# Fitting a minibinder to a mixed polar and nonpolar site

The site on this target, a periplasmic protein, posed a problem of mixed chemistry: leucines, valines and tyrosines lay among arginines and acidic residues. A binder had to cover nonpolar surface while accommodating charges of both signs. All structures and binding outcomes described here were computed, not measured.

Target sequence, possibly one domain of the protein: MRDRATERWGTYEAFHIILGDKRVADIVVTNHAKSRYHDRINRENIGYEQIAGWAWECLKQGRITPYYRKEEDVYLIDDDLVMVAEFTEIPGEFDLAGRPLHRMIIVTFLGRMSETIELRDLKSYYSWLRHSRRMTLIKNSRKRR

Starting binder, with 67 residues and three helices: NEREEDIAEEIYYFLRMLLRDPDFDDIARAHGMTKEELLREIARMLAKDFGLSDPAAREIVEAVLRQ

Computed backbone of the complex, before any changes:
Amino acid sequence: MRDRATERWGTYEAFHIILGDKRVADIVVTNHAKSRYHDRINRENIGYEQIAGWAWECLKQGRITPYYRKEEDVYLIDDDLVMVAEFTEIPGEFDLAGRPLHRMIIVTFLGRMSETIELRDLKSYYSWLRHSRRMTLIKNSRKRR
Amino acid sequence: NEREEDIAEEIYYFLRMLLRDPDFDDIARAHGMTKEELLREIARMLAKDFGLSDPAAREIVEAVLRQ
Repeated sequence: MRDRATERWGTYEAFHIILGDKRVADIVVTNHAKSRYHDRINRENIGYEQIAGWAWECLKQGRITPYYRKEEDVYLIDDDLVMVAEFTEIPGEFDLAGRPLHRMIIVTFLGRMSETIELRDLKSYYSWLRHSRRMTLIKNSRKRR
Repeated sequence: NEREEDIAEEIYYFLRMLLRDPDFDDIARAHGMTKEELLREIARMLAKDFGLSDPAAREIVEAVLRQ
């Protein structure tokens, strides 16, 4: 989904929003992500464009953050909903400094951490793994039992 | 069934995130392992904790490595 105001002015630069090191000018939703959105987030039967529009509004409102500081694939919406996204450069689209603009491709929605203990456990585990130098993985994984 | 599919998807993207982490070599070395060895150990532990079989865990690892 693109910001129509930018298109109306016919500029050499499309409107974009920064997310990490990406200049996001478009959002598209895979068939799989649409299916998971309906299953895990909102059971209303809405289409790709509506989901992309909602995600664009979340992006505009600063509601999308990386799963952790350096993460490039996994994101949190409202510190709760886990979204997987990938990025591609949009051919021929650049900002005024000549830096490429990107399309965000929403690959799937894994669910809400507030509703899913496994997602909460994985986030805690990821933080621990990055700082661990020992084989204590089994002990930490058992505390959720 | 639906719960097993959800868990498999969660583990898949978690392992993919690890493998794509630019620090993953350093993480594996800190655990005294190669990247593949660490990935397989993590998959086995997560499958055990989340209630997936060993064959299911191996299938997830192979899918991640084919990326």

Each mutant was made from the running best, initially this starting binder, and compared with it.

## The surface around target Leu122 and Tyr125

D23E+E41D+L46M was predicted to weaken binding and was dropped. Binder Asp23 had formed a salt bridge with target Arg130, while Glu41 and Leu46 had rested against target Met135 and Leu122. Although each substitution was conservative, the mutant could not be placed reliably, and none could be blamed individually.

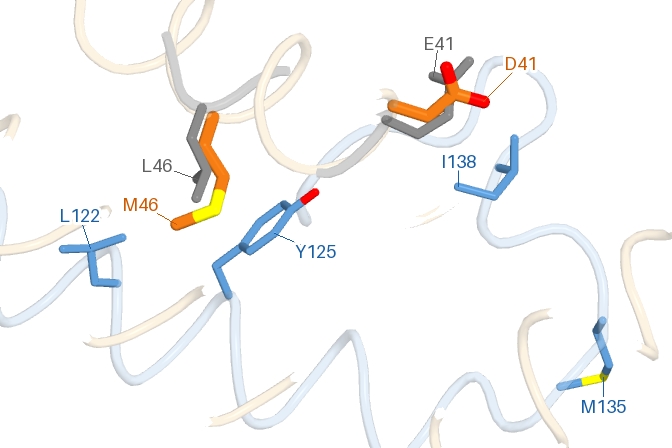
L46M and E41D near target Leu122, Tyr125 and Met135, with old side chains gray, new ones orange and target residues blue. Dashes in these pictures mark polar contacts in a single prediction; the description keeps to bonds found in a majority of the models.

R20W+H31A+I42W was expected to be a much weaker binder and was also discarded. It removed binder Arg20's charge pairing with target Asp73 and the His31 ring that lay against target Leu129, Ser132, Arg134 and Met135. It also put a bulky tryptophan where binder Ile42 had met target Tyr125 and Leu129. No dependable pose emerged to show what replaced these contacts.

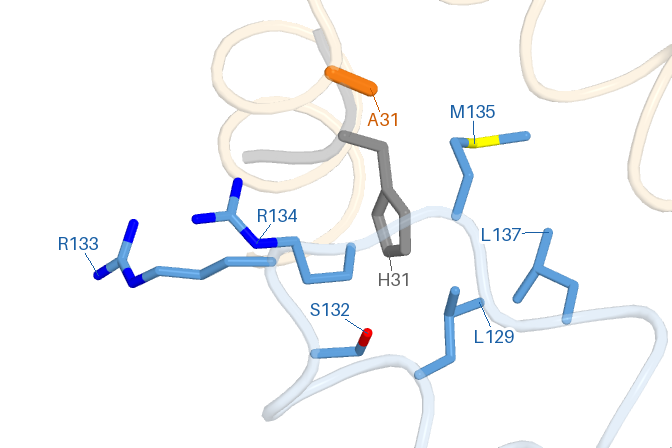
H31A, with the mutant laid onto the earlier design's pose, near target Leu129, Ser132, Arg134 and Met135.

L46F was predicted to strengthen binding and became the running best. In the binder's third helix, leucine had touched only target Leu122, whereas phenylalanine reached Tyr125 too. The broader ring probably covered this nonpolar patch better, outweighing contacts lost elsewhere with target Met135 and Ile138.

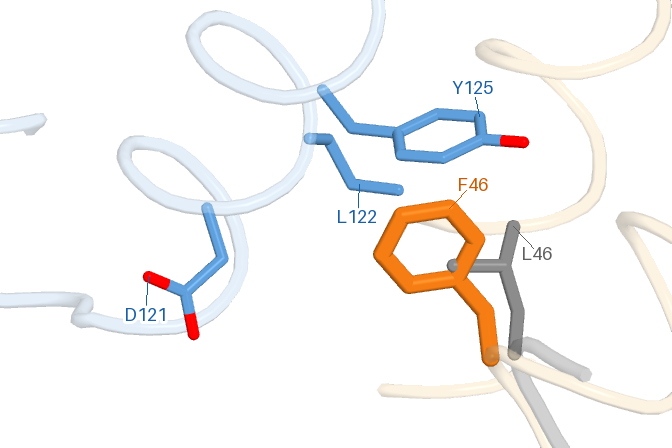
L46F beside target Asp121, Leu122 and Tyr125.

## The target's charged residues and tyrosines

With E9R, the design was predicted to bind far more weakly. Glu9, in the binder's first helix, had made salt bridges with target Arg36 and Arg40 and hydrogen bonds with His32 and Thr108. The mutant's placement was uncertain, but a positive charge would plausibly be repelled by both arginines.

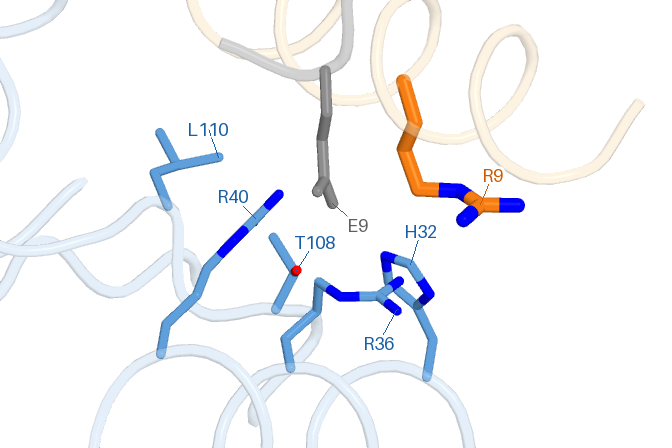
E9R among target His32, Arg36, Arg40 and Thr108.

L18G was predicted to weaken binding greatly. Binder Leu18 had leaned on target Tyr126, and the mutant had no trustworthy pose. Glycine offers no side chain and tends to destabilize helices, and either effect could have mattered.

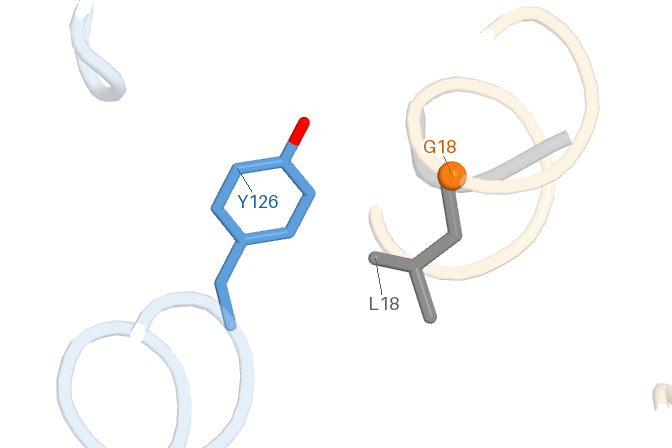
L18G next to target Tyr126.

The D21E mutant was predicted to bind much worse. From a binder loop, Asp21 had hydrogen-bonded to target Tyr126 and paired with Arg130. Glutamate keeps the charge but adds a methylene, so reach may have been critical, although no reliable pose confirmed this.

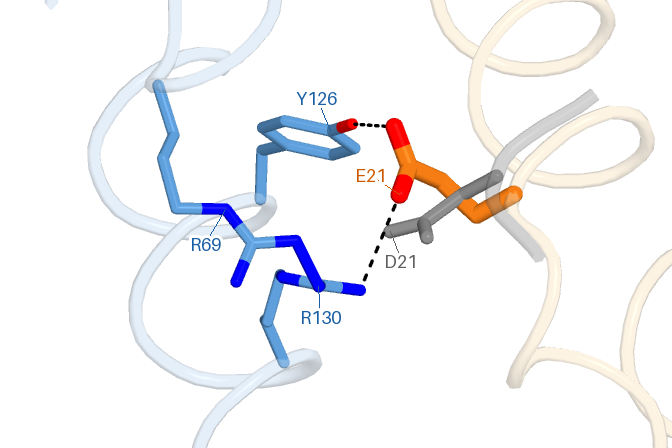
D21E near target Arg69, Tyr126 and Arg130.

D49K was expected to give a stronger binder and was carried forward with L46F. Asp49, in the binder's third helix, had lacked a steady partner in the running best, whereas lysine formed a salt bridge with target Asp121. The long, positive side chain apparently made use of a nearby negative charge.

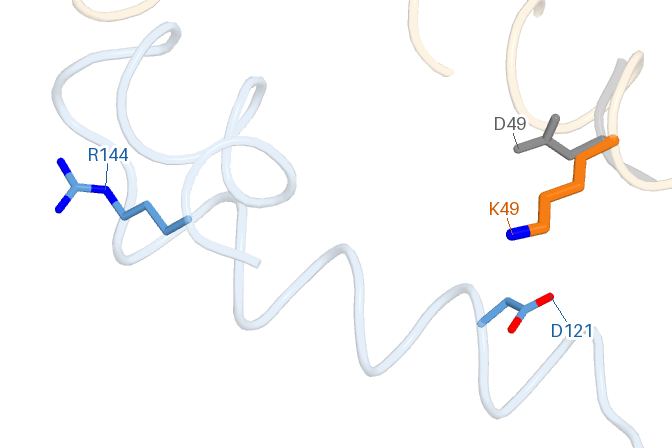
D49K near target Asp121 and Arg144.

D21N+I42Y+F46W was predicted to bind far more weakly. It neutralized binder Asp21, the partner of target Arg130, and enlarged two binder residues that had touched target Tyr125. Lost charge pairing and crowding were both possible causes, but the mutant's position was too uncertain to distinguish them.

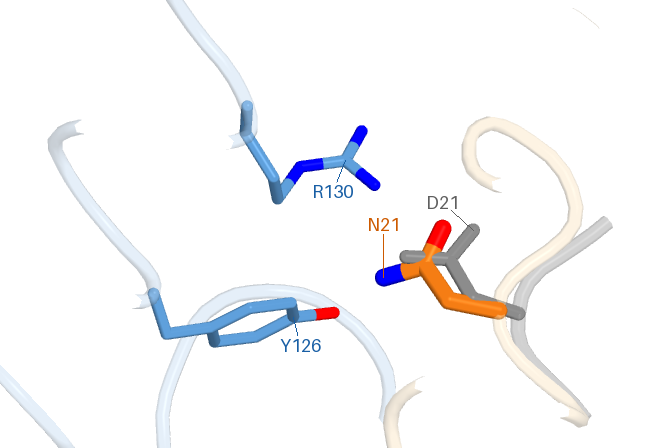
D21N, with the mutant laid onto the earlier design's pose, beside target Tyr126 and Arg130.

I42F alone was predicted to weaken binding sharply. Binder residue 42 switched from target Tyr125 to Leu129, and binder Phe46 and Phe50 both lost touch with target Asp121. The ring may have disturbed the seating of the third helix, a cost that new contacts elsewhere with target Tyr126 and Arg133 did not repay.

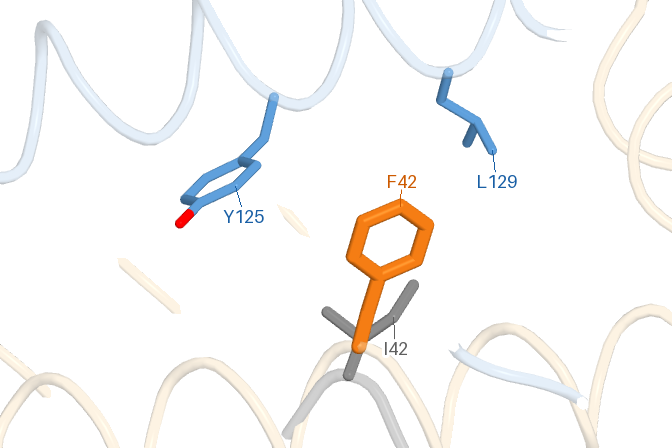
I42F beside target Tyr125 and Leu129.

## Along the binder's first helix

I7V+R16I+M17L was expected to be a far weaker binder. Binder Val7 settled against target Glu118, and Leu17 kept methionine's contacts while adding target Glu72. Ile16, however, lost arginine's salt bridges with target Asp73 and Glu86. That loss was a plausible cause, though it was not tested alone.

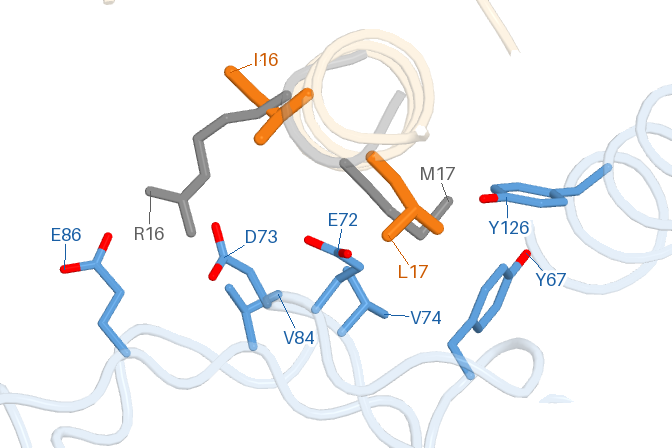
M17L and R16I near target Tyr67, Asp73, Val74, Glu86 and Tyr126.

The I7L mutant was predicted to bind much more tightly and became the running best. Binder Ile7 had only grazed target Glu118, whereas leucine lay against it, perhaps because branching farther from the backbone improved the fit. Binder Lys49 also gained packing against target Asp121, while binder Phe50 lost it and His31 left target Met135. These modest shifts did not fully explain so large a gain.

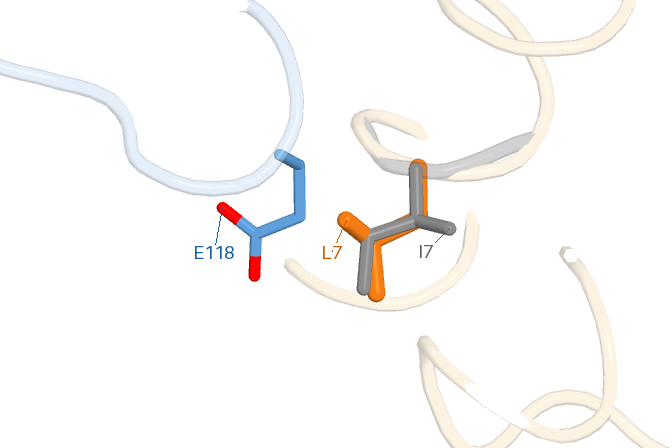
I7L next to target Glu118.

E2R was predicted to leave binding about the same and was not kept. Binder Glu2 had sat near the like-charged target Asp39. Arginine made a salt bridge there but also approached target Arg36, so attraction and repulsion may have cancelled.

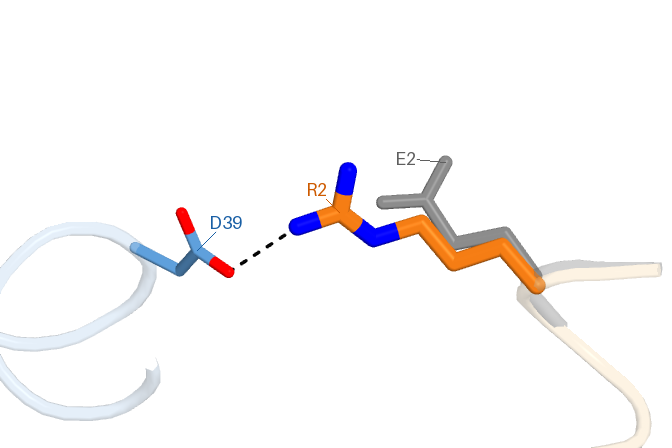
E2R next to target Asp39.

Y13L+R16G+L18M was predicted to bind far worse. Binder Tyr13 had covered target Val84, Thr108 and Leu110, Arg16 had bridged target Asp73 and Glu86, and Leu18 had touched target Tyr126 and Leu129. With all three changed and no credible pose, the loss could not be apportioned.

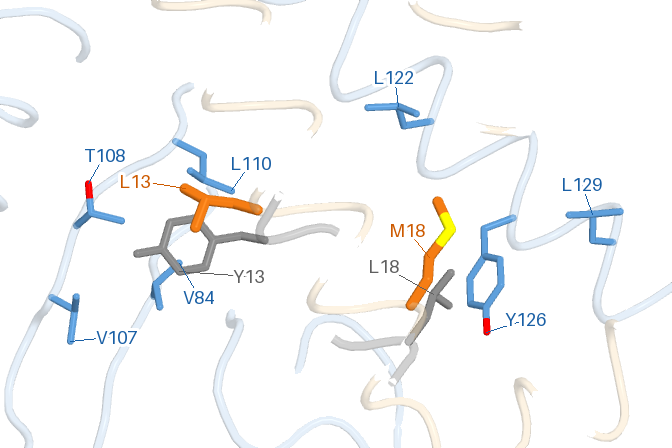
Y13L and L18M near target Val84, Thr108, Leu110, Tyr126 and Leu129.

R20Q was predicted to weaken binding substantially. Binder Arg20's salt bridge with target Asp73 became a hydrogen bond, and binder Leu18 lost contact with target Leu129. A neutral amide apparently could not stand in for the positive charge.

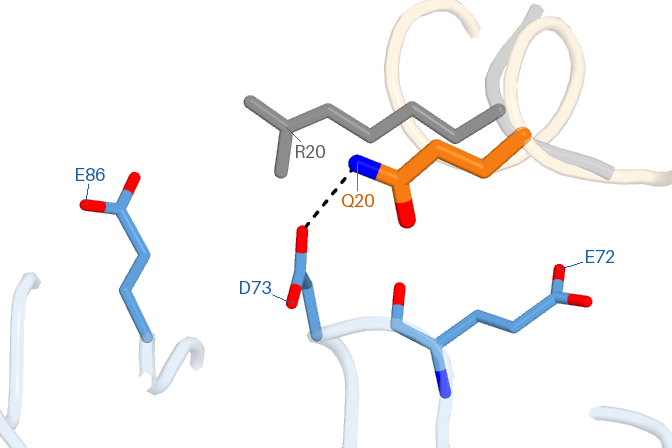
R20Q near target Glu72, Asp73 and Glu86.

E5N+R20D+I42V was expected to give a much weaker binder. Binder Asp20 now faced target Asp73 with a like charge, a likely penalty given the R20Q result. The other changes could also have contributed: although binder Val42 still met target Tyr125, residue 5 lost its faint contact with target Arg36, and binder Met17 left target Val74.

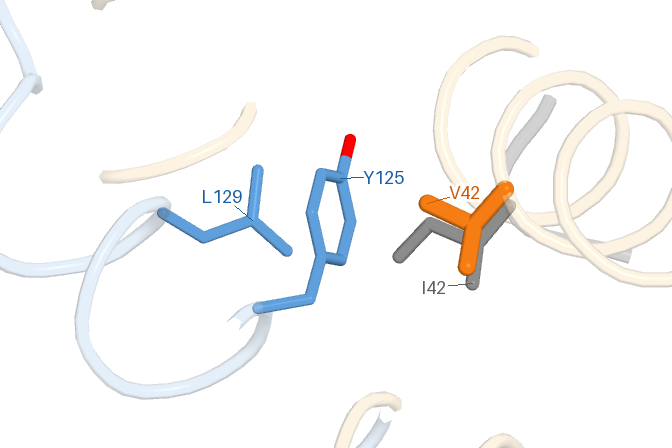
I42V beside target Tyr125 and Leu129.

## The patch around target Glu118 and Leu119

The F50M mutant was predicted to bind more weakly. Binder Phe50 had spanned target Glu118 and Leu122, but methionine reached only Glu118, and binder Lys49 lost its packing against target Asp121. A slim, flexible chain probably covered this surface less well than a ring.

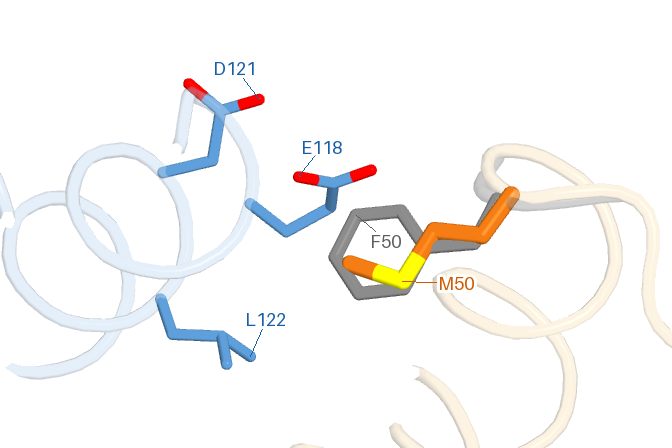
F50M near target Glu118, Asp121 and Leu122.

E2R+E10I+L38F was predicted to strengthen binding, and all three substitutions were kept. Binder Arg2 paired with target Asp39. Ile10 removed a negative charge near target Glu118 and touched Leu110 as well as Leu119, while binder Phe38 kept leucine's contact with target Leu129 and added Leu137. Since E2R alone had made little difference, the gain may have come from the other two or from the combination.

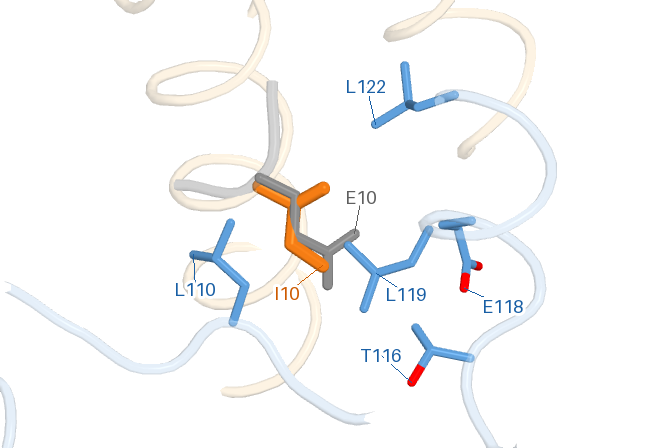
E10I among target Leu110, Glu118 and Leu119.

## What this target wanted from a binder

The best design overall carried E2R+I7L+E10I+L38F+L46F+D49K. It was predicted to bind far more tightly than the start, and its interface was modelled with confidence.

Final sequence: NRREEDLAEIIYYFLRMLLRDPDFDDIARAHGMTKEEFLREIARMFAKKFGLSDPAAREIVEAVLRQ

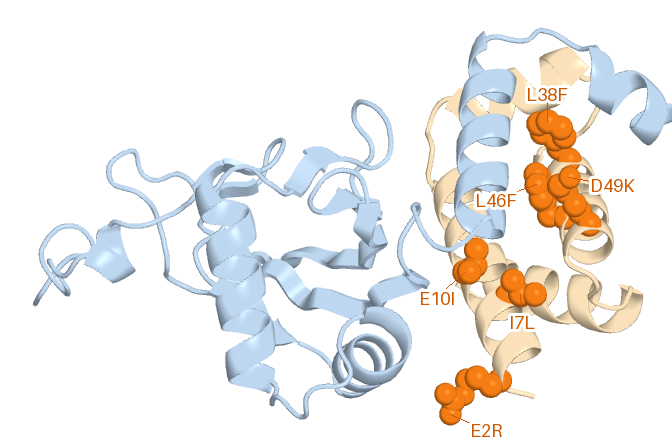
The whole final complex, with the target pale blue, the binder pale orange and side chains that differ from the start as orange spheres.

The predictions favored matched charges: binder Glu9 facing target Arg36 and Arg40, a short acid at binder position 21 for target Tyr126 and Arg130, and binder Arg20 opposite target Asp73. Binder Arg16, opposite target Glu86, seemed useful too, though it was only changed in combinations. Lysine was favored at binder position 49, although in the final model it lay against target Asp121 without the earlier salt bridge.

For packing, the predictions favored leucine at binder positions 7 and 18, isoleucine at 42, and phenylalanine at 46 and 50 over the target helix bearing Leu122 and Tyr125. Binder Ile10 and Phe38 had support only as part of a group. Binder Tyr13, Phe14 and Met17 also covered nonpolar surface but were never varied alone.

The changes to avoid in the binder, by these predictions, were reversing the charge at 9, neutralizing 20, lengthening the acid at 21, putting glycine at 18, adding a ring at 42 and removing the ring at 50.